# Weighing replacements in a minibinder for LSm5

The target is U6 snRNA-associated Sm-like protein LSm5.

Target sequence: MAATPATNPSQLLPLELVDKCIGSRIHIVMKNDKEIVGTLLGFDDFVNMVLEDVTEFEITPEGRRITKLDQILLNGNNITMLIPGGEGPEV

Starting binder sequence: SKEMIEELRDYFRESRTAAEAAIIYLALYVMLRQMDDGDPDLQDAYDFALEVAAEVKRRRAAQ

Here is the predicted structure of the unmutated complex.
Amino acid sequence: MAATPATNPSQLLPLELVDKCIGSRIHIVMKNDKEIVGTLLGFDDFVNMVLEDVTEFEITPEGRRITKLDQILLNGNNITMLIPGGEGPEV
Amino acid sequence: SKEMIEELRDYFRESRTAAEAAIIYLALYVMLRQMDDGDPDLQDAYDFALEVAAEVKRRRAAQ
């Protein structure tokens, strides 16, 4: 049986390959230099993410600000980087 | 960037589960969508992402 080349791997890869990430702790760097650590509840093709048990880290002129949030929705356009692990910036 | 690709390679080398590899793939996907077409590291990052994707599939089949 010949495989058809019509399937676009890039359209299938984010959903099919990465659903195993759900339930994992992840560390996210945002465009505004905020960093977020939380448990990934879900995401879509645009990498919009819902997280729970969130710790947000922000560096301000007064020092590091740490904020706890129950659940947040992140816009994928604002995500600069994902870091494996769930530790956050220098603990 | 080149430093981040190397950090992700280190994470991948130590990873063992499909979930760990999937996180690394997602990190590469995010990086790739932000890289300029002329970035000298683009091909390396793309090839690495394909390698990680294949490994996710292998680990899912084994688990």

Every structure here is a computed model of binder and target together, and every outcome is predicted from such models, not measured.

## Y11F, A22M and Y25N

The binder's Tyr11 hydrogen-bonds to the backbone of target Pro84, Ala22 touches target Val18 and Cys21, and Tyr25 also meets Val18. What happens with Y11F, A22M and Y25N together?

Predicted binding is weaker, so the starting design remains the parent, the best design so far and the basis of the next candidate. No reliable pose emerges, leaving the lost hydroxyl, added bulk and missing ring all possible causes.

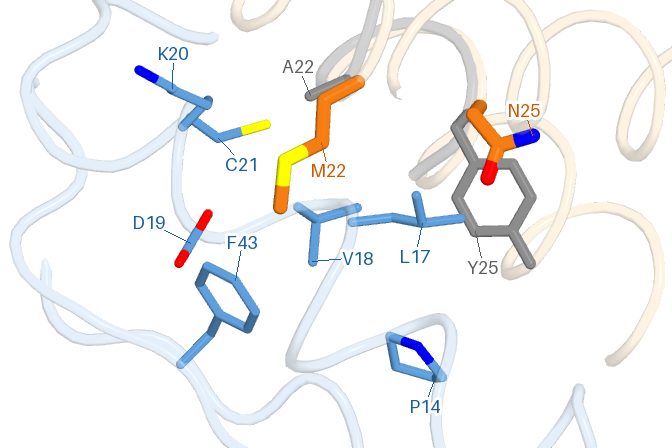
A22M and Y25N laid onto the parent's pose, with old side chains gray, new ones orange, and target residues, including Val18 and Cys21, blue. Only one of the repeated predictions is pictured each time, with dashes for its possible hydrogen bonds; some don't hold up in repeat predictions, and the text doesn't count them.

## A22Y, I23W and R60Y

Beside the binder's Ala22, Ile23 contacts target Ser24, Ile26 and Pro84, while binder Arg60 forms a salt bridge with target Asp19. How do three aromatic replacements, A22Y, I23W and R60Y, fare?

They are predicted to weaken binding and are dropped. The binder cannot be placed confidently, so crowding by the rings is only a guess.

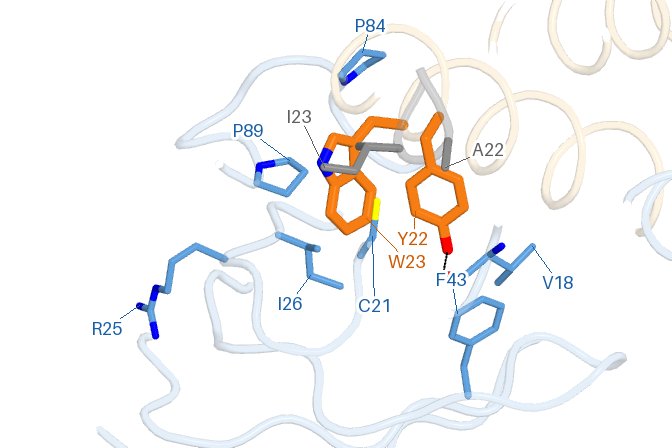
I23W and A22Y near target Val18, Cys21, Ile26 and Pro84.

## A27L

Ala27, on the binder's second helix, rests against Leu82 in a target strand. What does the larger hydrophobic side chain of A27L do?

The predicted effect is negative, and alanine stays. There is no trustworthy pose to inspect, but this lone replacement suggests that space beside the strand is limited.

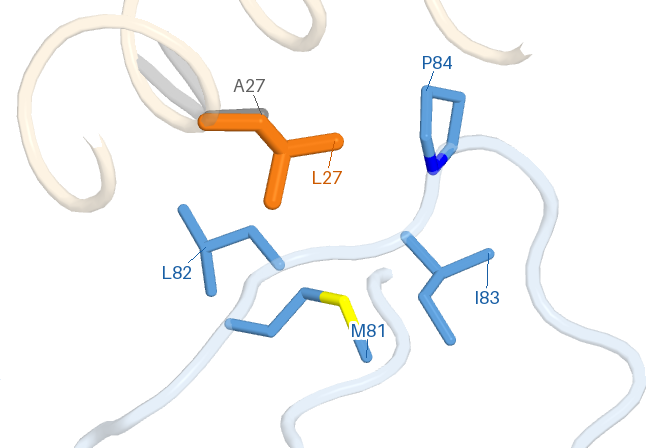
A27L laid onto the parent's pose, beside target Met81 through Pro84.

## A19R, V56I and R60E

Binder Ala19 grazes target Lys20, Cys21 and Ser24, Val56 grazes target Leu17, and Arg60 pairs with target Asp19 while lying against Lys20. What follows from A19R, V56I and the charge reversal R60E?

The modelled interaction gets stronger, and this candidate becomes the parent. Arg19 hydrogen-bonds to target Ser24, Ile56 settles against target Leu17, and Glu60 forms a salt bridge with target Lys20. An acid plausibly suits that lysine better than another positive charge, though the three contributions cannot be separated.

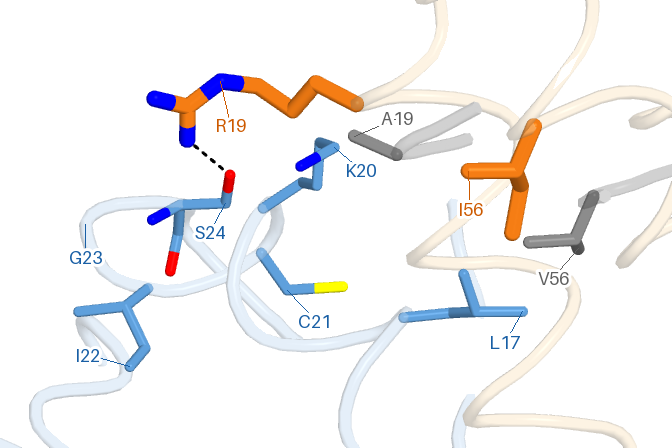
A19R and V56I with target Leu17, Lys20 and Ser24.

## M4I, A27N and Q43E

The binder's Met4 touches target Met81, Ala27 touches target Leu82, and Gln43 has no steady partner. Do M4I, A27N and Q43E help or hurt?

The candidate is inferior by the score and is set aside. Ile4 keeps its contact, and Asn27 hydrogen-bonds to the backbone of target Leu82, but binder Leu8 and Leu26 lose contacts with target Pro84 and Met49, respectively. Accommodating asparagine may cost more than its bond returns.

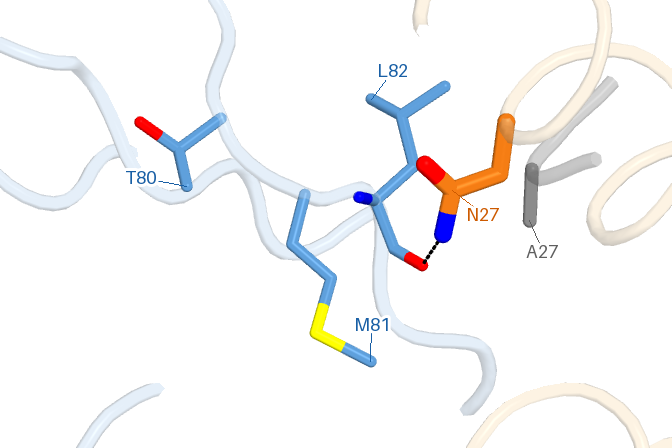
A27N beside target Thr80, Met81 and Leu82.

## R33E

Arg33, on the binder's second helix, hydrogen-bonds to the target at Asn77 and the Phe46 backbone, and leans on Val47. How much does reversing its charge with R33E matter?

Predicted binding is about the same, and the parent keeps arginine. Glu33 hydrogen-bonds to target Ser10 instead, so one polar contact may compensate for the others.

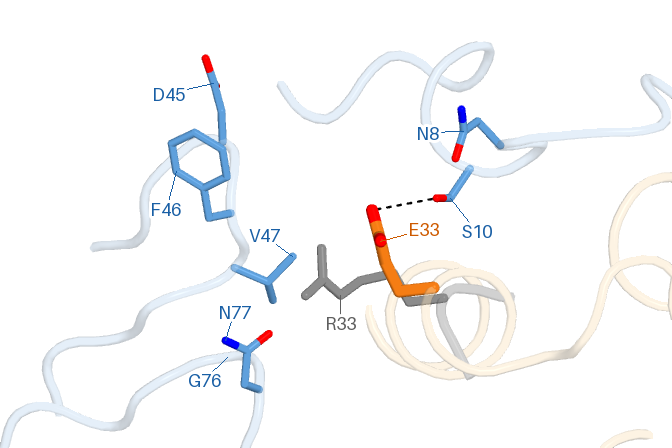
R33E among target Ser10, Phe46, Val47 and Asn77.

## A27S

Binder Ala27 offers target Leu82 only a methyl group. What comes of adding a hydroxyl with A27S?

The replacement is predicted to strengthen binding and is carried forward. Ser27 stays against Leu82 and hydrogen-bonds to its backbone. Asparagine also bonds to that backbone, so serine's likely advantage is doing so with very little added volume.

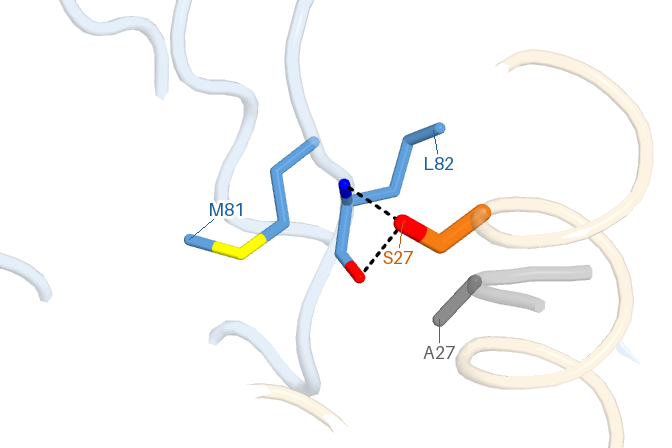
A27S next to target Met81 and Leu82.

## M4Y, I23F and Y46L

Binder Met4 now touches target Thr80, Ile23 nestles among target Cys21, Ile26 and Leu82 through Pro84, and Tyr46 meets target Pro9 and Leu13. Where do M4Y, I23F and Y46L lead?

Predicted binding is much weaker, and the parent stands. Tyr4 gains a hydrogen bond to the backbone of target Leu82, but Phe23 loses target Cys21 and Leu46 hardly reaches its former partners. Poorer packing at either site could outweigh the new bond.

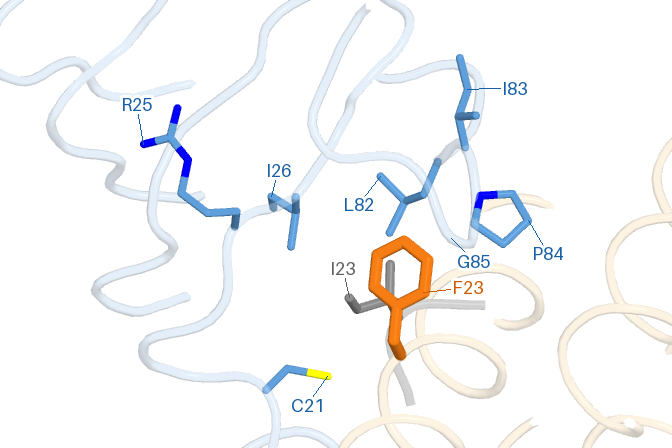
I23F among target Cys21, Ile26, Leu82 and Pro84.

## L26M, A53S and E60D

The binder's Leu26 contacts target Val18 and Leu82, Ala53 brushes target Leu17, and Glu60 pairs with target Lys20. Do L26M, A53S and E60D shift the balance?

The predicted effect is neutral, and none is kept. Met26 additionally reaches target Phe43 and Val47, Ser53 stays marginal, and Asp60 retains the salt bridge. The important chemistry seems to be preserved.

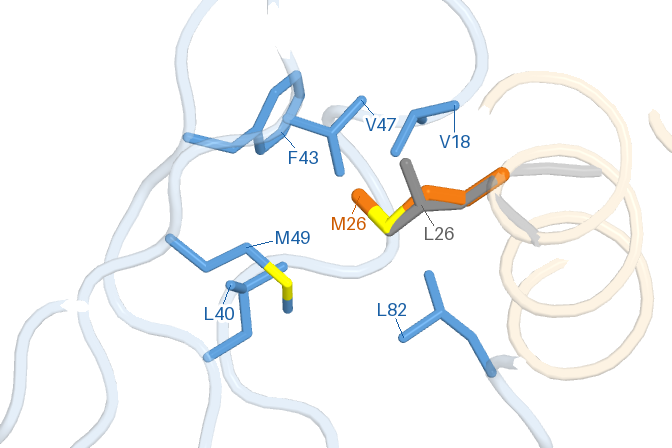
L26M with target Val18, Phe43, Val47 and Leu82.

## R19N, D37T and D47F

Binder Arg19 hydrogen-bonds to the target at Ser24 and the Lys20 backbone. In the binder's loop, Asp37 skims target Thr7, while binder Asp47 has no steady contact. What should we expect from R19N, D37T and D47F?

The modelled interaction is essentially unchanged, so the parent stays. Asn19 gives up both hydrogen bonds, and the other two positions gain nothing, suggesting that those bonds contribute little.

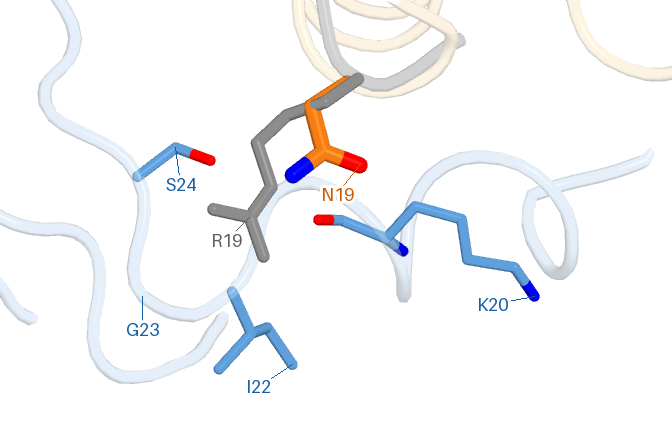
R19N near target Lys20 and Ser24.

## E20L, Y29H and K57N

Binder Glu20 lies against target Pro84, Tyr29 against target Leu13, Leu15 and Val47, and Lys57 against target Leu17. How does the complex respond to E20L, Y29H and K57N?

The predicted effect is strongly negative, and all three are discarded. No dependable pose is available. The smaller, more polar histidine might cover tyrosine's hydrophobic patch poorly, but either other replacement could be responsible.

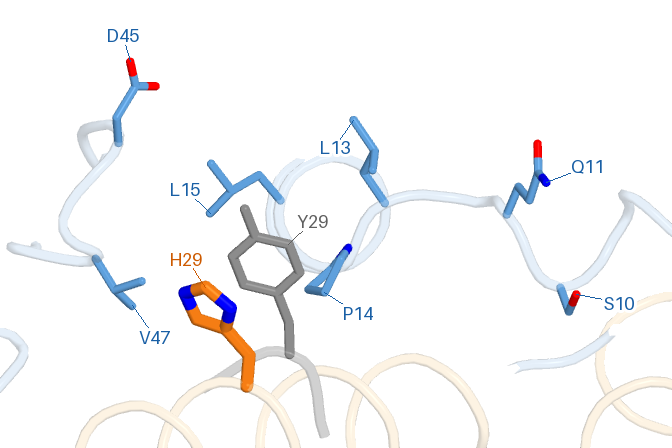
Y29H with target Leu13, Leu15 and Val47.

## E7W, S27F and I56V

The binder's Glu7 touches target Met81, Ser27 bonds to the backbone of target Leu82, and Ile56 now touches target Lys20. What do E7W, S27F and I56V bring?

The modelled interaction gets far weaker, and the parent is retained. Trp7 and Phe27 keep their partners, but the hydrogen bond at 27 disappears and Val56 scarcely reaches the target. Binder Glu20 and Ile23 also lose contacts, as they might if the ring at 27 displaced their helix.

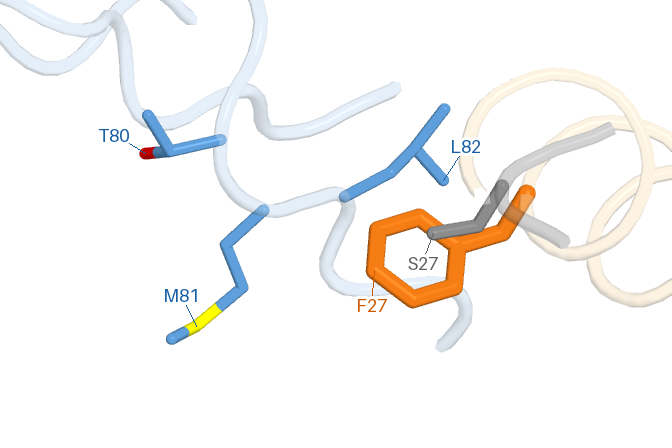
S27F beside target Thr80, Met81 and Leu82.

## R19A, D37P and L42Y

Binder Arg19 still bonds to target Lys20 and Ser24, Asp37 skims target Thr7, and Leu42 rests on target Pro9. Which way do R19A, D37P and L42Y move the prediction?

This candidate is superior by the score and becomes the parent. Ala19 and Tyr42 make only glancing contacts, and Pro37 makes no steady one, although binder Ala22 picks up target Cys21. The contacts do not readily explain the gain; proline may stiffen the binder's loop.

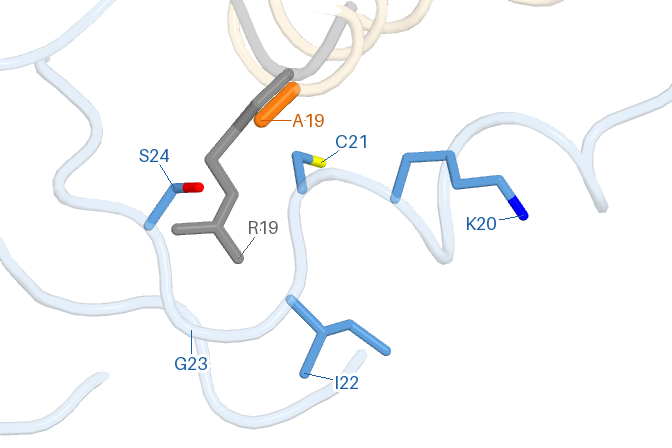
R19A near target Lys20, Cys21 and Ser24.

## E7V, I24V and Y42Q

Binder Glu7 meets target Met81, Ile24 meets target Pro84, and Tyr42 hovers by target Thr7 through Pro9. What is the effect of E7V, I24V and Y42Q?

Predicted binding holds about level, and the parent is unchanged. Val7 keeps target Met81, Val24 eases away from target Pro84, and Gln42 contacts target Pro9. Tyrosine at 42 therefore appears dispensable.

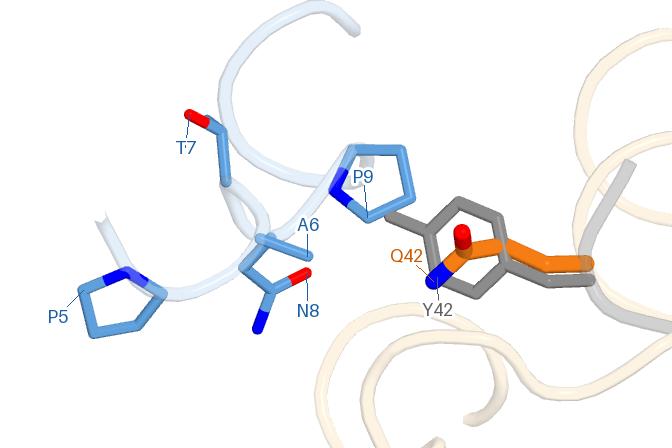
Y42Q alongside target Pro5 through Pro9.

## A22F, Y25F and S27Y

Binder Ala22 fits against target Lys20 and Cys21. Tyr25 and Ser27, on the same helix, hydrogen-bond to the target backbone at Pro14 and Leu82, respectively. How do A22F, Y25F and S27Y compare?

They are predicted to weaken binding greatly and are not adopted. The pose is uncertain, but Phe25 lacks the bonding hydroxyl, and rings at 22 and 27 may overfill tight spaces.

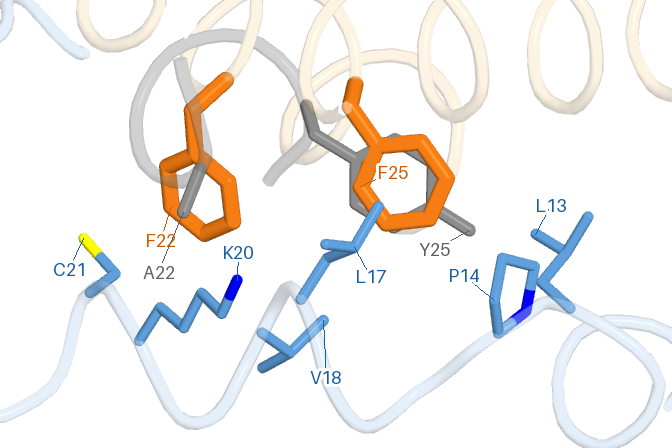
Y25F and A22F with target Pro14, Val18, Lys20 and Cys21.

## E7D

Glu7, on the binder's first helix, lies against target Met81. Does shortening it by one carbon with E7D make a difference?

The candidate roughly ties with the parent by the score, and glutamate stays. Asp7 has no steady target contact, which suggests that this contact with Met81 is worth little.

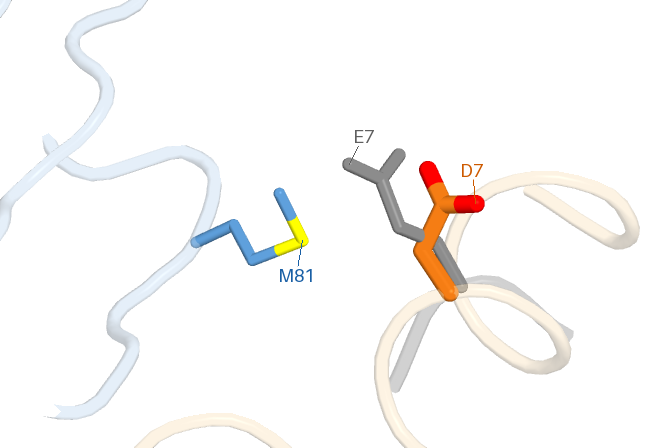
E7D and target Met81.

## A19R, E20D and S27N

Binder Ala19 sits at the edge of target Ser24, Glu20 touches target Pro84, and Ser27 bonds to target Leu82. What results from A19R, E20D and S27N?

Predicted binding is far weaker, so the parent remains. Arg19 regains its bond to target Ser24 and Asn27 keeps the backbone bond, but Asp20 nearly loses target Pro84, and binder Ile23 loses target Ile83. Asparagine's size is again a suspect, though it is never tested alone.

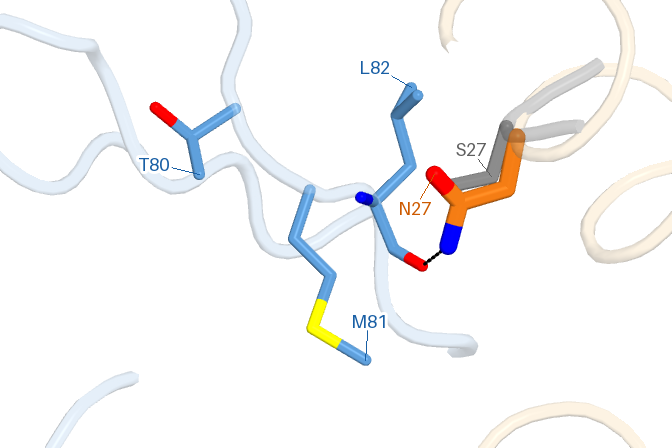
S27N beside target Thr80, Met81 and Leu82.

## L50V

Leu50, on the binder's third helix, contacts Leu13 in a target loop. What does trimming it with L50V do?

The modelled interaction stays much the same, and leucine is kept. Val50 only brushes target Leu13, perhaps tolerably because other binder residues also cover it.

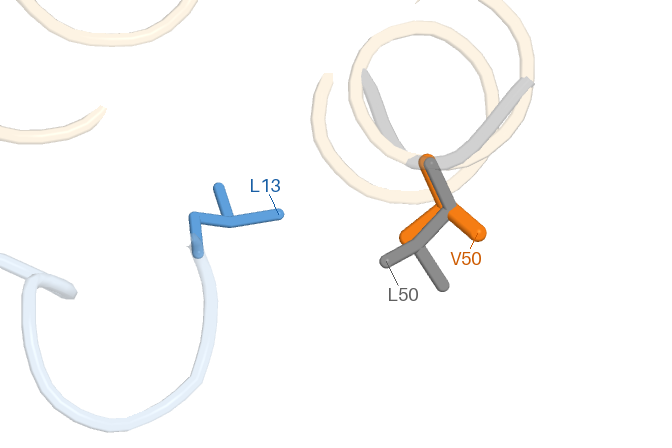
L50V and target Leu13.

## E20D, I23L and L50V

Binder Glu20 touches target Pro84, Ile23 spans target Cys21, Ile26 and Leu82 through Pro84, and Leu50 touches target Leu13. How do E20D, I23L and L50V add up?

The predicted effect is negative, and the candidate is dropped. Asp20 still contacts target Pro84 and Val50 again recedes, while binder Leu23 and Ala22 both lose target Cys21. Since L50V alone is neutral, suspicion falls on the altered branching at 23 or the shorter acid at 20.

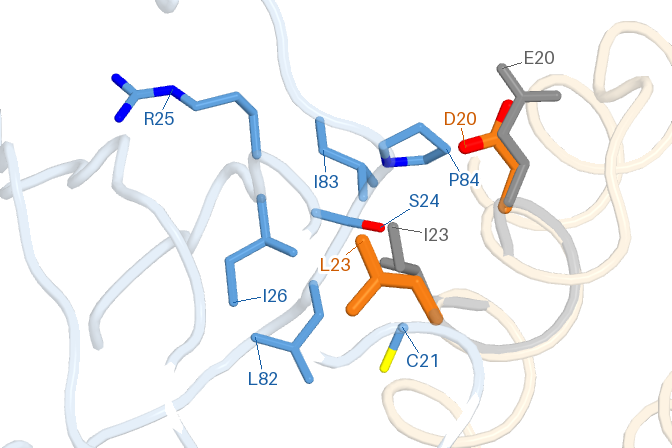
I23L and E20D with target Cys21, Ile26, Leu82 and Pro84.

## What LSm5 asks of a binder

The best design overall is the candidate made by R19A, D37P and L42Y. It differs from the start by A27S, D37P, L42Y, V56I and R60E, and its predicted binding is far stronger, with a confidently modelled interface.

Final binder sequence: SKEMIEELRDYFRESRTAAEAAIIYLSLYVMLRQMDPGDPDYQDAYDFALEVAAEIKRREAAQ

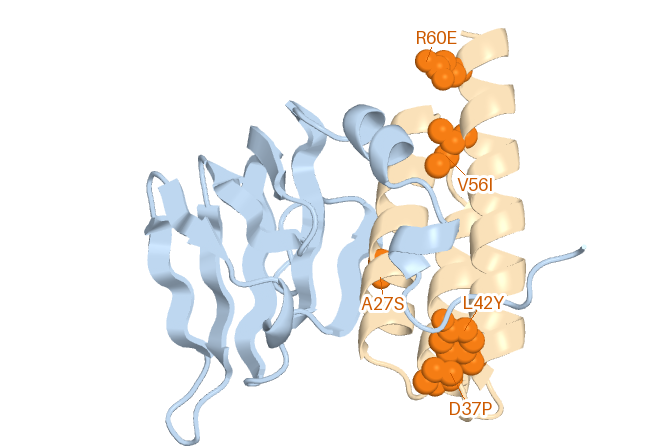
The whole final complex, with the target pale blue, the binder pale orange, and side chains that differ from the start as orange spheres.

The predictions favor a binder whose second helix carries the interface with a largely hydrophobic face. Its Ile23, Leu26 and Val30 gather around target Leu82, Tyr25 covers target Pro14, Leu17 and Val18, and Tyr29 covers target Leu13, Leu15 and Val47. Methionine appears acceptable at binder position 26. The clearest preference is at 27, where a small serine can hydrogen-bond to the target's strand. On the third helix, the favored design places isoleucine against target Leu17 and an acid beside target Lys20, although neither is tested alone.

Binder positions 7, 19, 33, 42 and 50 look tolerant of change. The predictions disfavor leucine at 27, and every combination with asparagine or an aromatic ring there also falls behind. With less certainty, because these replacements come in groups, they argue against enlarging Ala22 or replacing Glu20, Ile23, Tyr25, Tyr29 or Tyr46 on the binder. Against this target, they appear to reward a new hydrogen bond only when the surrounding close fit survives.